A surface made largely of small aliphatic side chains offers a binder few strong polar anchors. Recognition has to come from fitting nonpolar groups together while satisfying any backbone left exposed. This site on a YbaB/EbfC family nucleoid-associated protein from Asanoa poses that problem, with a mostly hydrophobic helical surface, a strand beside it, and a histidine and an arginine nearby. All structures and binding effects described here are predicted by computation, and none has been measured.

Target sequence: MHDFIERFLETSEQHYRSDVGPERLRAAAVEFQAGLQELMNRTVTATDASGYVEATVSLGGKLVRTYVSPHALRDLTAVDLAAVCVEAIAAARASAAETFQASVGDFPSRFADLDPADLIRRSKV

Starting minibinder, 66 residues: SLPPVILIDKNGEEIRARIVSVSDPDDPDPTVTLEDVETGEEYTVGPEIEVRLDEDGNPIFIFHLV

Backbone model:
Amino acid sequence: MHDFIERFLETSEQHYRSDVGPERLRAAAVEFQAGLQELMNRTVTATDASGYVEATVSLGGKLVRTYVSPHALRDLTAVDLAAVCVEAIAAARASAAETFQASVGDFPSRFADLDPADLIRRSKV
Amino acid sequence: SLPPVILIDKNGEEIRARIVSVSDPDDPDPTVTLEDVETGEEYTVGPEIEVRLDEDGNPIFIFHLV
């Protein structure tokens, strides 16, 4: 788990226990969103099984780039070319999902429960 | 045969095209010849292909005029 995630979780707990004020929580939330955005902009690359297509996707799921071998254009029918493209993109997206999950651990579930705006709202008491 | 493709010109304009030939892939500078489906004009481009997915998840093949 990345340290920006651990710092946000720690600050959120401290704020819940009234150990830090709302400005510290807001600063931690800004830092967390910046770190999460940087993480989601990282990329991974994968290919189809035969190596005809290389797909690069962001951890956020965006298809960033593809490379199709000229051999694929000569060797494959339209149906087969589409199939290897879909295979490469699916492989890249699976790798991205695995990498993202490894980076955040169980946080996606807990993040739905630990909305930074909600935590800041509770700190106004 | 090969699917229809999009050619993006130097101005960013999209041209509907088809692949009419592919050079020997083992050439040091392989090329692809495209034909505008409306005008018949031919273009020669490199082999680099951008792929986008349509709303059904099907690939759309895009070449860029250099």
């Amino acid at each position: 788990m990345h340290d920006f995630i651990e710092r946000f979780l720690e600050t959120s707990e401290q704020h819940y226990r009234s150990d830090v004020g709302p400005e510290r929580l807001r600063a931690a939330a800004v830092e967390f969103q910046a770190g999460l955005q940087e993480l989601m902009n990282r990329t991974v690359t994968a290919t189809d099984a035969s190596g005809y297509v290389e797909a690069t996707v962001s951890l956020g799921g965006k298809l960033v780039r593809t490379y199709v071998s000229p051999h694929a254009l000569r060797d494959l029918t339209a149906v087969d070319l589409a199939a290897v493209c879909v295979e490469a993109i699916a492989a890249a997206r699976a790798s991205a999902a695995e990498t993202f999950q490894a980076s955040v651990g169980d946080f996606p579930s807990r993040f739905a429960d630990l909305d930074p705006a909600d935590l800041i709202r509770r700190s106004k008491v | 045969s090969l699917p229809p493709v999009i050619l993006i010109d130097k101005n960013g304009e999209e041209i509907r095209a088809r692949i009419v030939s592919v050079s020997d892939p083992d050439d040091p500078d392989p090329t692809v010849t495209l034909e505008d489906v409306e005008t018949g004009e031919e273009y020669t481009v490199g082999p680099e292909i951008e792929v986008r997915l349509d709303e059904d998840g099907n690939p759309i093949f895009i070449f860029h005029l250099v």

Initially, binder Ile49 and Val51 make backbone hydrogen bonds to Thr66 on the target strand. Binder Leu53, Pro59 and Phe61 cover the helix carrying target Leu81, Ala82, Cys85 and Ile89, while binder Val22, Pro25 and Asp26 meet the stretch from target Pro70 to Arg74. Each step makes substitutions in the current lead, the best binder design so far, and is judged against it.

## Step 1: Position 61

Phe61→Leu is expected to reduce affinity. The phenylalanine projects from a binder strand onto target Leu81 and Cys85, whereas the leucine variant cannot be placed reliably on the target. Leucine is still hydrophobic but offers less surface, which the starting interface may be unable to spare. Phe61 stays.

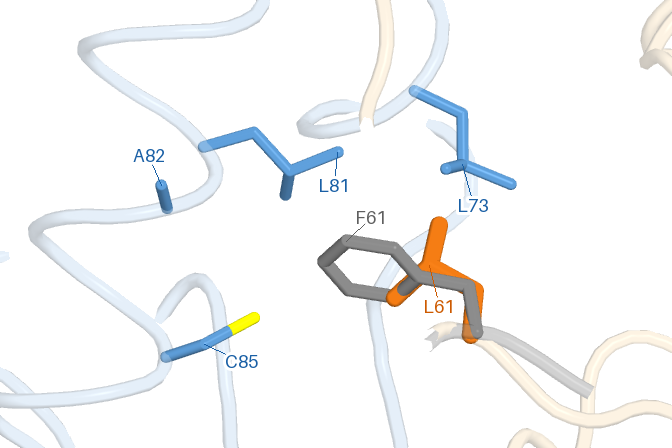
Phe61→Leu beside target Leu73, Leu81, Ala82 and Cys85, with the old side chain in gray, the new one in orange and target residues in blue. Each close-up shows one of several predicted models, with close polar atoms joined by dashes; the description keeps to bonds found in a majority of the models.

## Step 2: Position 49

With Ile49→Ala, the modelled interaction gets weaker. Besides its backbone hydrogen bond, this loop isoleucine rests against target Val68 and Leu73. The variant has no dependable binding geometry, plausibly because a lone methyl group covers too little of that nonpolar pair. It is set aside.

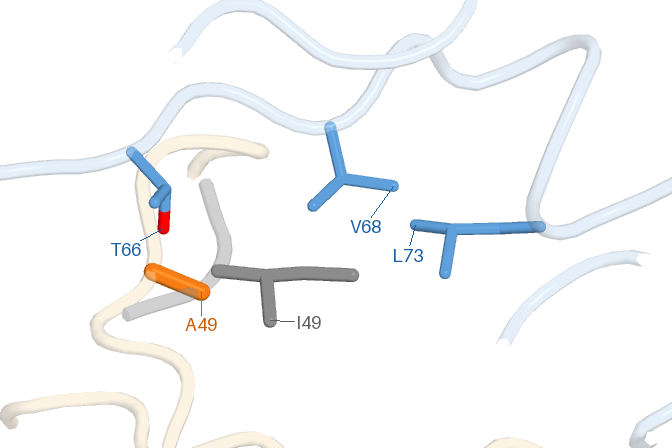
Ile49→Ala with target Thr66, Val68 and Leu73.

## Step 3: Positions 2, 19 and 51

The predicted effect of Leu2→Met/Ile19→Lys/Val51→Gln is negative. Binder Leu2 and Ile19 only graze the target, both near its Leu73, while strand residue Val51 lies against target Thr66. A flexible, polar glutamine could disturb that fit, but the variant's placement is uncertain and the three effects cannot be separated. None is kept.

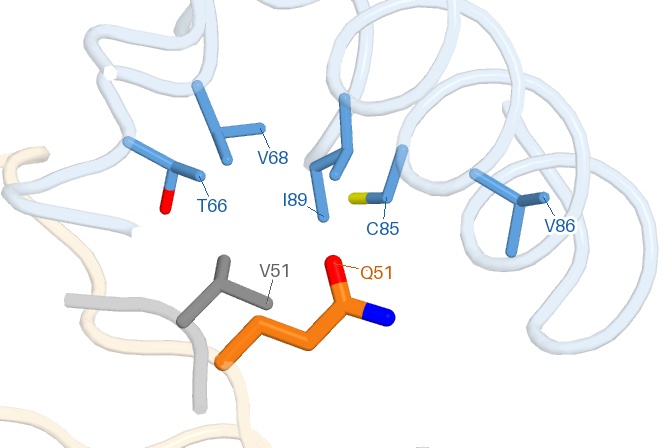
Val51→Gln among target Thr66, Val68, Cys85, Val86 and Ile89.

## Step 4: Positions 25, 51 and 53

Pro25→Ala/Val51→Leu/Leu53→Glu gives a poorer predicted binder. In the current lead, loop residue Pro25 touches target Pro70, His71 and Arg74, Val51 meets target Thr66, and Leu53 covers target Ile89. The variant removes a ring, reshapes a strand residue and puts a charge at a hydrophobic contact. Any of these might explain why no convincing complex emerges, and all are dropped.

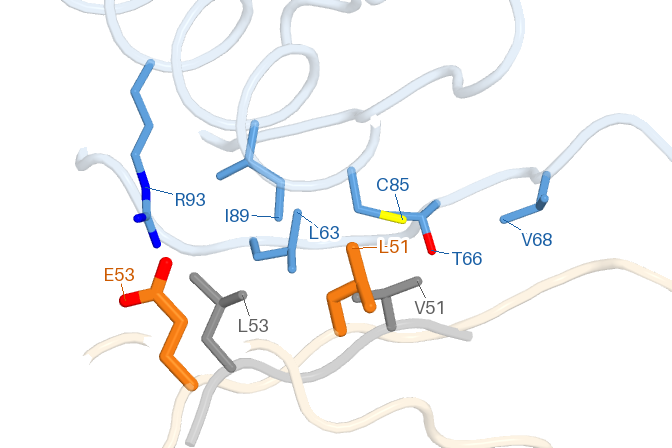
Val51→Leu/Leu53→Glu with target Leu63, Thr66, Val68, Cys85, Ile89 and Arg93.

## Step 5: Position 51

Predicted binding is reduced by Val51→Met. Valine branches at its β-carbon and favors an extended backbone, which probably helps align its hydrogen bond to target Thr66. Methionine is longer and more mobile, and its contacts cannot be assigned with confidence. The valine remains.

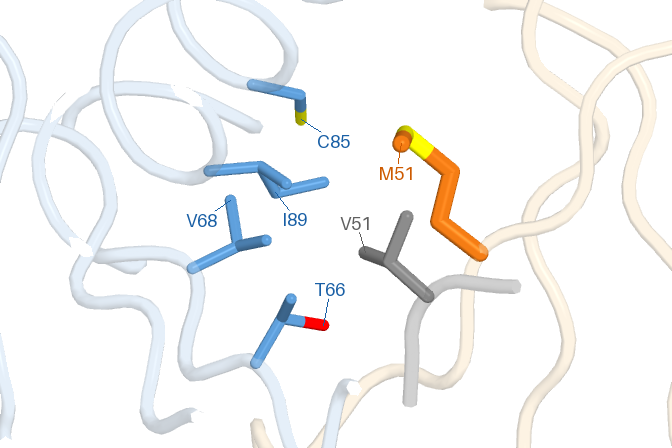
Val51→Met near target Thr66, Val68, Cys85 and Ile89.

## Step 6: Positions 32, 49 and 59

Val32→Ile/Ile49→Ala/Pro59→Val is expected to reduce affinity. Binder Val32 scarcely reaches target Leu73, but Ile49 covers target Val68 and Leu73, and Pro59 meets target Ala82 and Cys85. The variant finds no well-defined position and is discarded. Since Ile49→Ala is unfavorable alone, the result says little about its two companions.

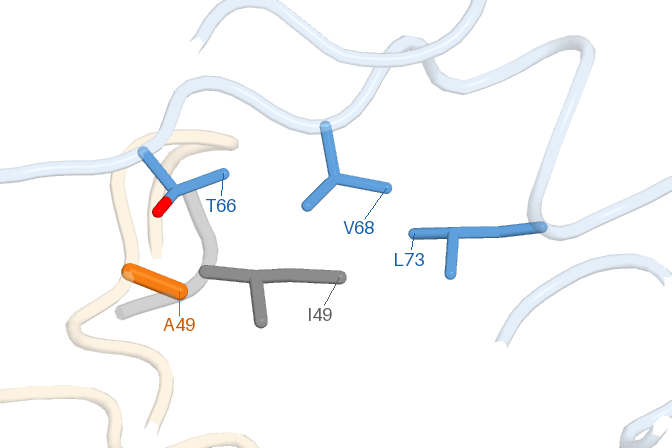
Ile49→Ala beside target Thr66, Val68 and Leu73.

## Step 7: Position 59

For Pro59→Ala, the predicted effect is negative. The proline sits in a binder strand and lays its ring against target Ala82 and Cys85. Alanine probably supplies too little hydrocarbon to reach these small side chains, although there is no trustworthy model of its contacts. The current lead stands.

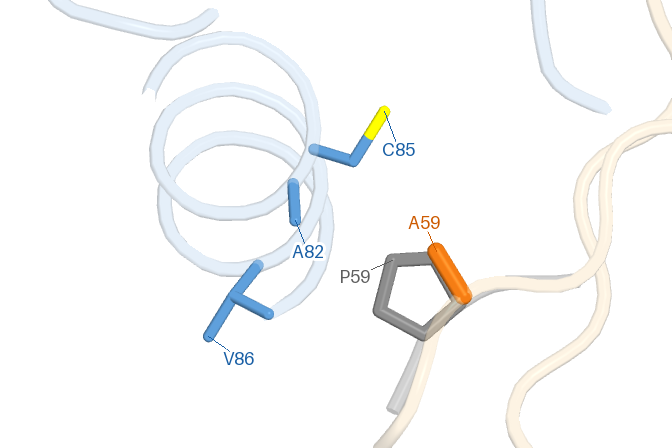
Pro59→Ala with target Ala82, Cys85 and Val86.

## Step 8: Positions 47 and 53

The modelled interaction gets weaker with Pro47→Trp/Leu53→Ser. Loop residue Pro47 originally rests on target Pro70, and Leu53 on target Ile89; how the variant sits is unresolved. The bulky indole may be hard to accommodate, the small polar serine may leave Ile89 uncovered, or both. Neither substitution is retained.

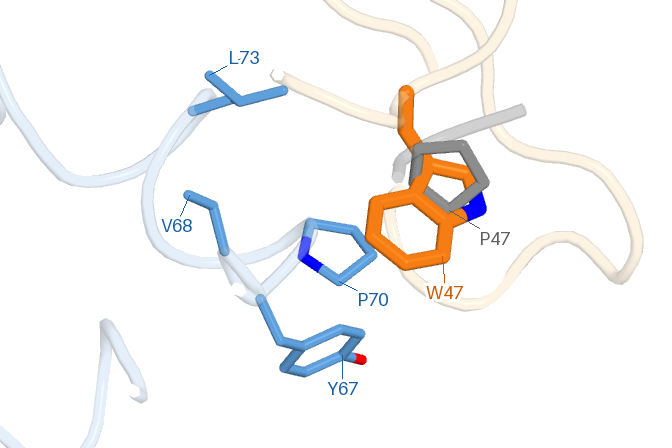
Pro47→Trp near target Tyr67, Val68, Pro70 and Leu73.

## Step 9: Position 26

Asp26→Ala yields a poorer predicted binder. The aspartate reaches from a loop to hydrogen-bond with target His71, which a methyl group cannot do. Losing that bond is a reasonable explanation, though the variant's own arrangement on the target is uncertain. Asp26 stays.

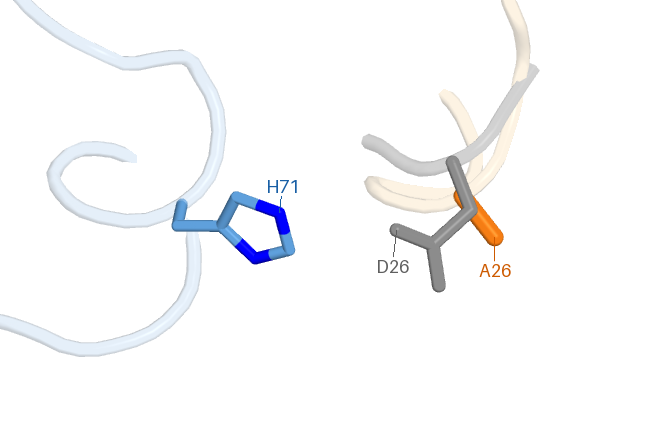
Asp26→Ala beside target His71, with the variant laid onto the earlier design's pose.

## Step 10: Position 50

With Glu50→Met, predicted binding is reduced. This strand glutamate only brushes target Thr66, and the methionine variant has no reliable placement, so the contacts do not explain the loss. The starting design is still the current lead.

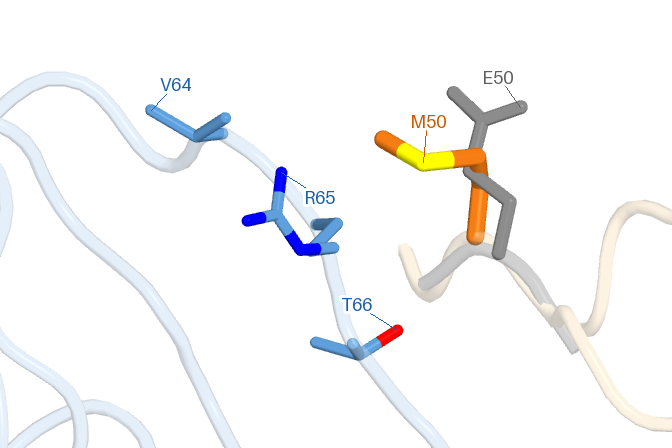
Glu50→Met alongside target Val64, Arg65 and Thr66.

## Step 11: Positions 13, 49 and 59

Glu13→Lys/Ile49→Pro/Pro59→Val is expected to enhance affinity, and all three substitutions enter the current lead. Position 13 has no stable target contact before or after. Pro49 keeps the backbone hydrogen bond to target Thr66 and the contact with Val68 but releases Leu73. Val59 touches target Ala82 without reaching Cys85.

Other contacts rearrange. Binder Pro47 leaves target Pro70 and forms a backbone-to-backbone hydrogen bond with target Val68, while binder Val51 and Phe61 gain packing against target Cys85 and Val68, respectively. The hydrogen bonds from binder Asp26 and Val51 are lost. Proline restricts backbone rotation and may shape the loop to suit the target strand, but no single substitution can be credited.

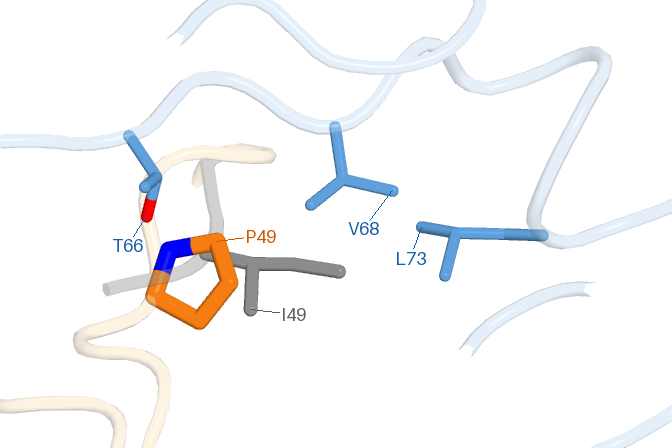
Ile49→Pro with target Thr66, Val68 and Leu73.

## Step 12: Position 4

The predicted effect of Pro4→Thr is positive, and it is carried forward. Neither residue at this strand position holds a contact with the target, but the binder shifts. Its Pro49 reaches target Leu73, its Val51 recovers the hydrogen bond to target Thr66, and its Pro3 trades target Leu81 for Ala82. Binder Ser1 loses a backbone hydrogen bond with target Ala78, and binder Val22 a contact with target Pro70. The benefit appears indirect, perhaps arising from a less constrained backbone near the amino terminus.

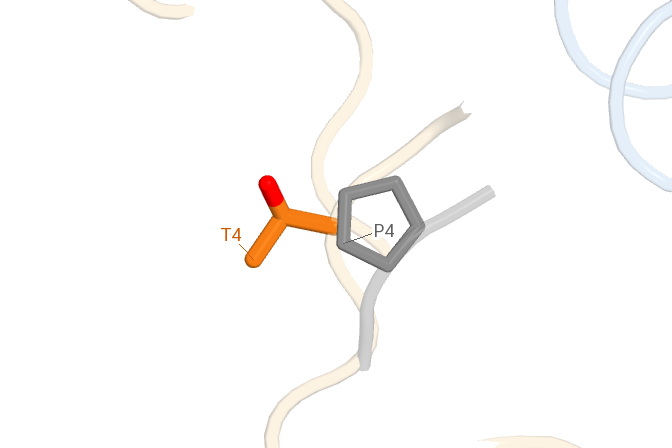
Pro4→Thr, with the old binder laid onto the new pose and no target residue close enough to be drawn.

## Step 13: Position 22

Val22→Leu makes a far poorer predicted binder. The valine extends from a strand to target Leu73 and Arg74, whereas the leucine variant settles into no credible complex. One extra carbon and a more distant branch point are costly, suggesting that shape matters here beyond hydrophobicity. Val22 is retained.

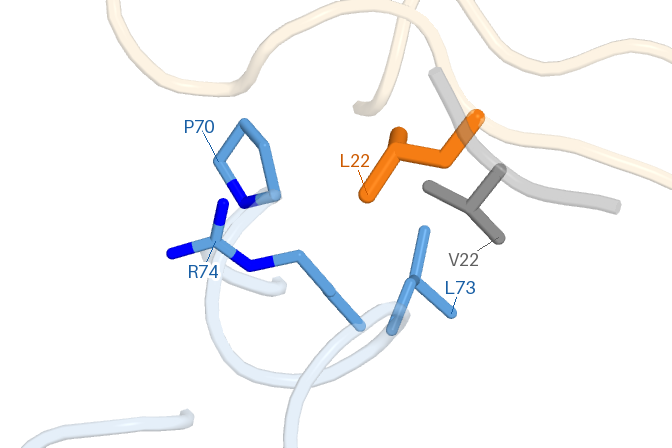
Val22→Leu beside target Pro70, Leu73 and Arg74.

## Step 14: Position 48

With Glu48→Gly, the modelled interaction gets stronger. The loop glutamate has no persistent target contact, and glycine only skims target Val68 and Leu73. Elsewhere, binder Asp26 regains its hydrogen bond to target His71, and binder Pro30 settles against target Pro70. Glycine permits backbone angles that other residues resist and may let the binder seat more comfortably. It joins the current lead.

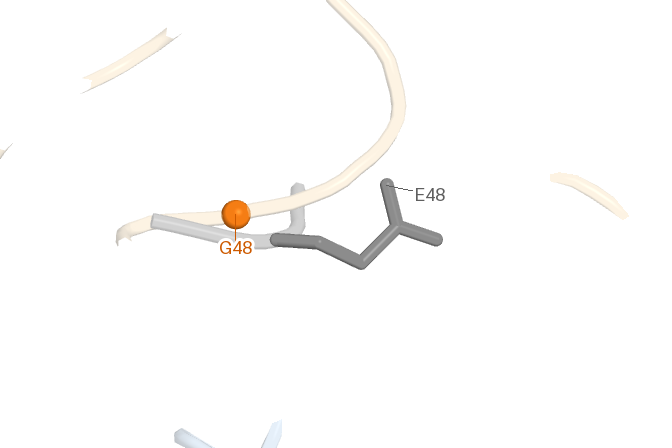
Glu48→Gly, with no target residue near enough to be drawn.

## Step 15: Positions 22 and 51

Val22→Glu/Val51→Gln is expected to reduce affinity sharply. In the current lead, Val22 contacts target Leu73 and Arg74 and makes a backbone hydrogen bond to the latter, while Val51 engages target Thr66 and Cys85. Glutamate might seem a natural partner for the arginine, yet the variant cannot be positioned with confidence. Longer polar side chains probably fit poorly and are costly to strip of water at one or both sites. Both valines stay.

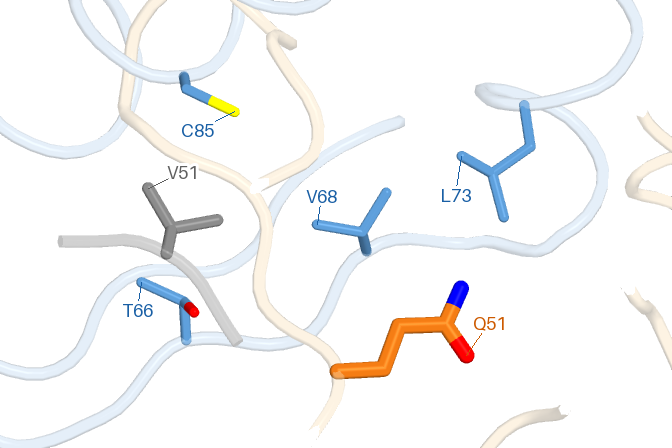
Val51→Gln with target Thr66, Val68, Leu73 and Cys85, the variant laid onto the earlier design's pose.

## Step 16: Isoleucine at 22 and 51

Predicted binding is greatly reduced by Val22→Ile/Val51→Ile. Ile22 still touches target Leu73 but loses both the packing and the hydrogen bond with target Arg74. Ile51 keeps the valine's contacts and adds target Val68. The lost interactions, together with step 13, point toward position 22, although crowding at 51 cannot be excluded. The current lead is unchanged.

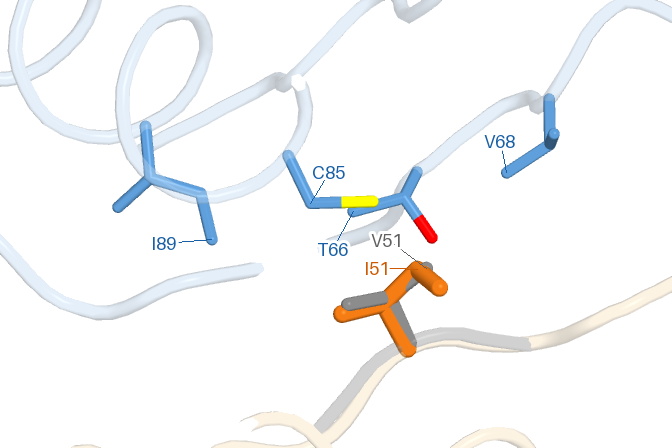
Val51→Ile among target Thr66, Val68, Cys85 and Ile89.

## Step 17: Positions 30 and 61

Pro30→Tyr/Phe61→Leu gives a better predicted binder, and both substitutions are kept. Tyr30 takes over the loop's contact with target Pro70. Where Phe61 spans target Leu81, Ala82 and Cys85, Leu61 touches only Leu81, but binder Val59 now reaches Cys85 and binder Leu2 meets target Val79.

Phe61→Leu alone is unfavorable in step 1. The intervening substitutions may have made a smaller residue acceptable, or the tyrosine may outweigh a continuing cost; this pair does not distinguish the two.

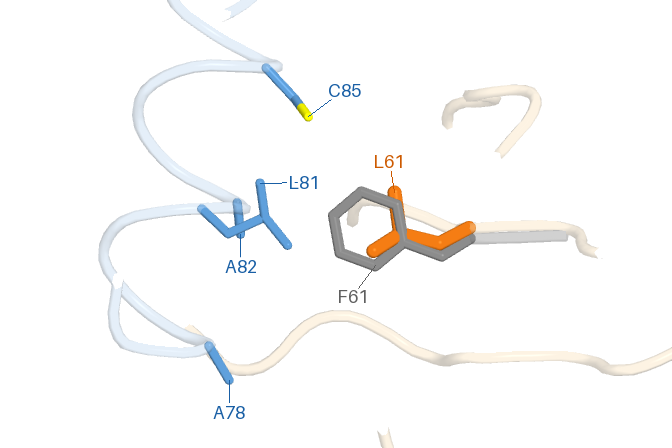
Phe61→Leu with target Ala78, Leu81, Ala82 and Cys85.

## The resulting design

The best design overall carries Pro4→Thr/Glu13→Lys/Pro30→Tyr/Glu48→Gly/Ile49→Pro/Pro59→Val/Phe61→Leu. It is a far better predicted binder than the starting design, and its interface is modelled with confidence.

Final sequence: SLPTVILIDKNGKEIRARIVSVSDPDDPDYTVTLEDVETGEEYTVGPGPEVRLDEDGNVILIFHLV

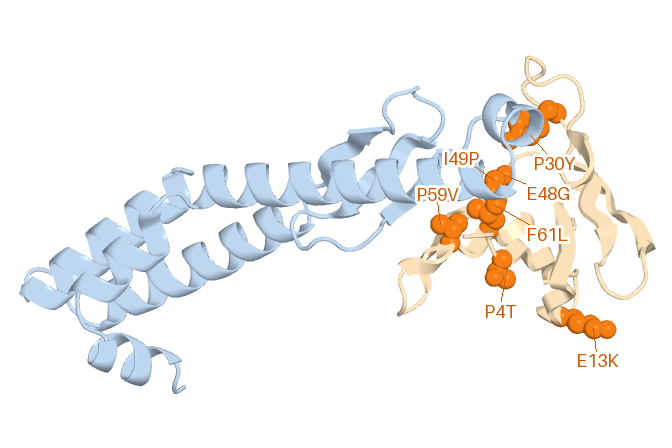
The whole final complex, with the target in pale blue, the binder in pale orange and side chains that differ from the start as orange spheres.

## What this target wants from a binder

The predictions favor compact nonpolar side chains around a backbone hydrogen bond to the target strand. Binder position 51 supplies that bond to target Thr66 and also touches Cys85, while binder position 22 fits against target Leu73 and Arg74. Valine is preferred at both: every variant replacing either fares worse, even with another hydrophobic residue.

Along the target helix, the favored arrangement sets binder Leu53 on Ile89, binder Val59 on Ala82 and Cys85, and binder Leu61 on Leu81, although leucine at 61 is supported only in company with Tyr30 and the earlier substitutions. Binder Leu2 and Pro3 extend this cover to target Val79 and Ala78. Binder Pro49 lies on target Val68 and Leu73, binder Pro25 and Tyr30 present rings to target Pro70, and binder Asp26 provides a hydrogen-bonding partner for target His71.

The predictions also favor Thr4 and Gly48 in the binder, which make little or no contact and probably act through backbone shape. They argue against trimming binder positions 26, 49 or 59 to alanine, enlarging the two valines, or placing methionine at 50. Polar replacements at 22, 51 and 53 also look unfavorable, though that evidence comes only from combined substitutions.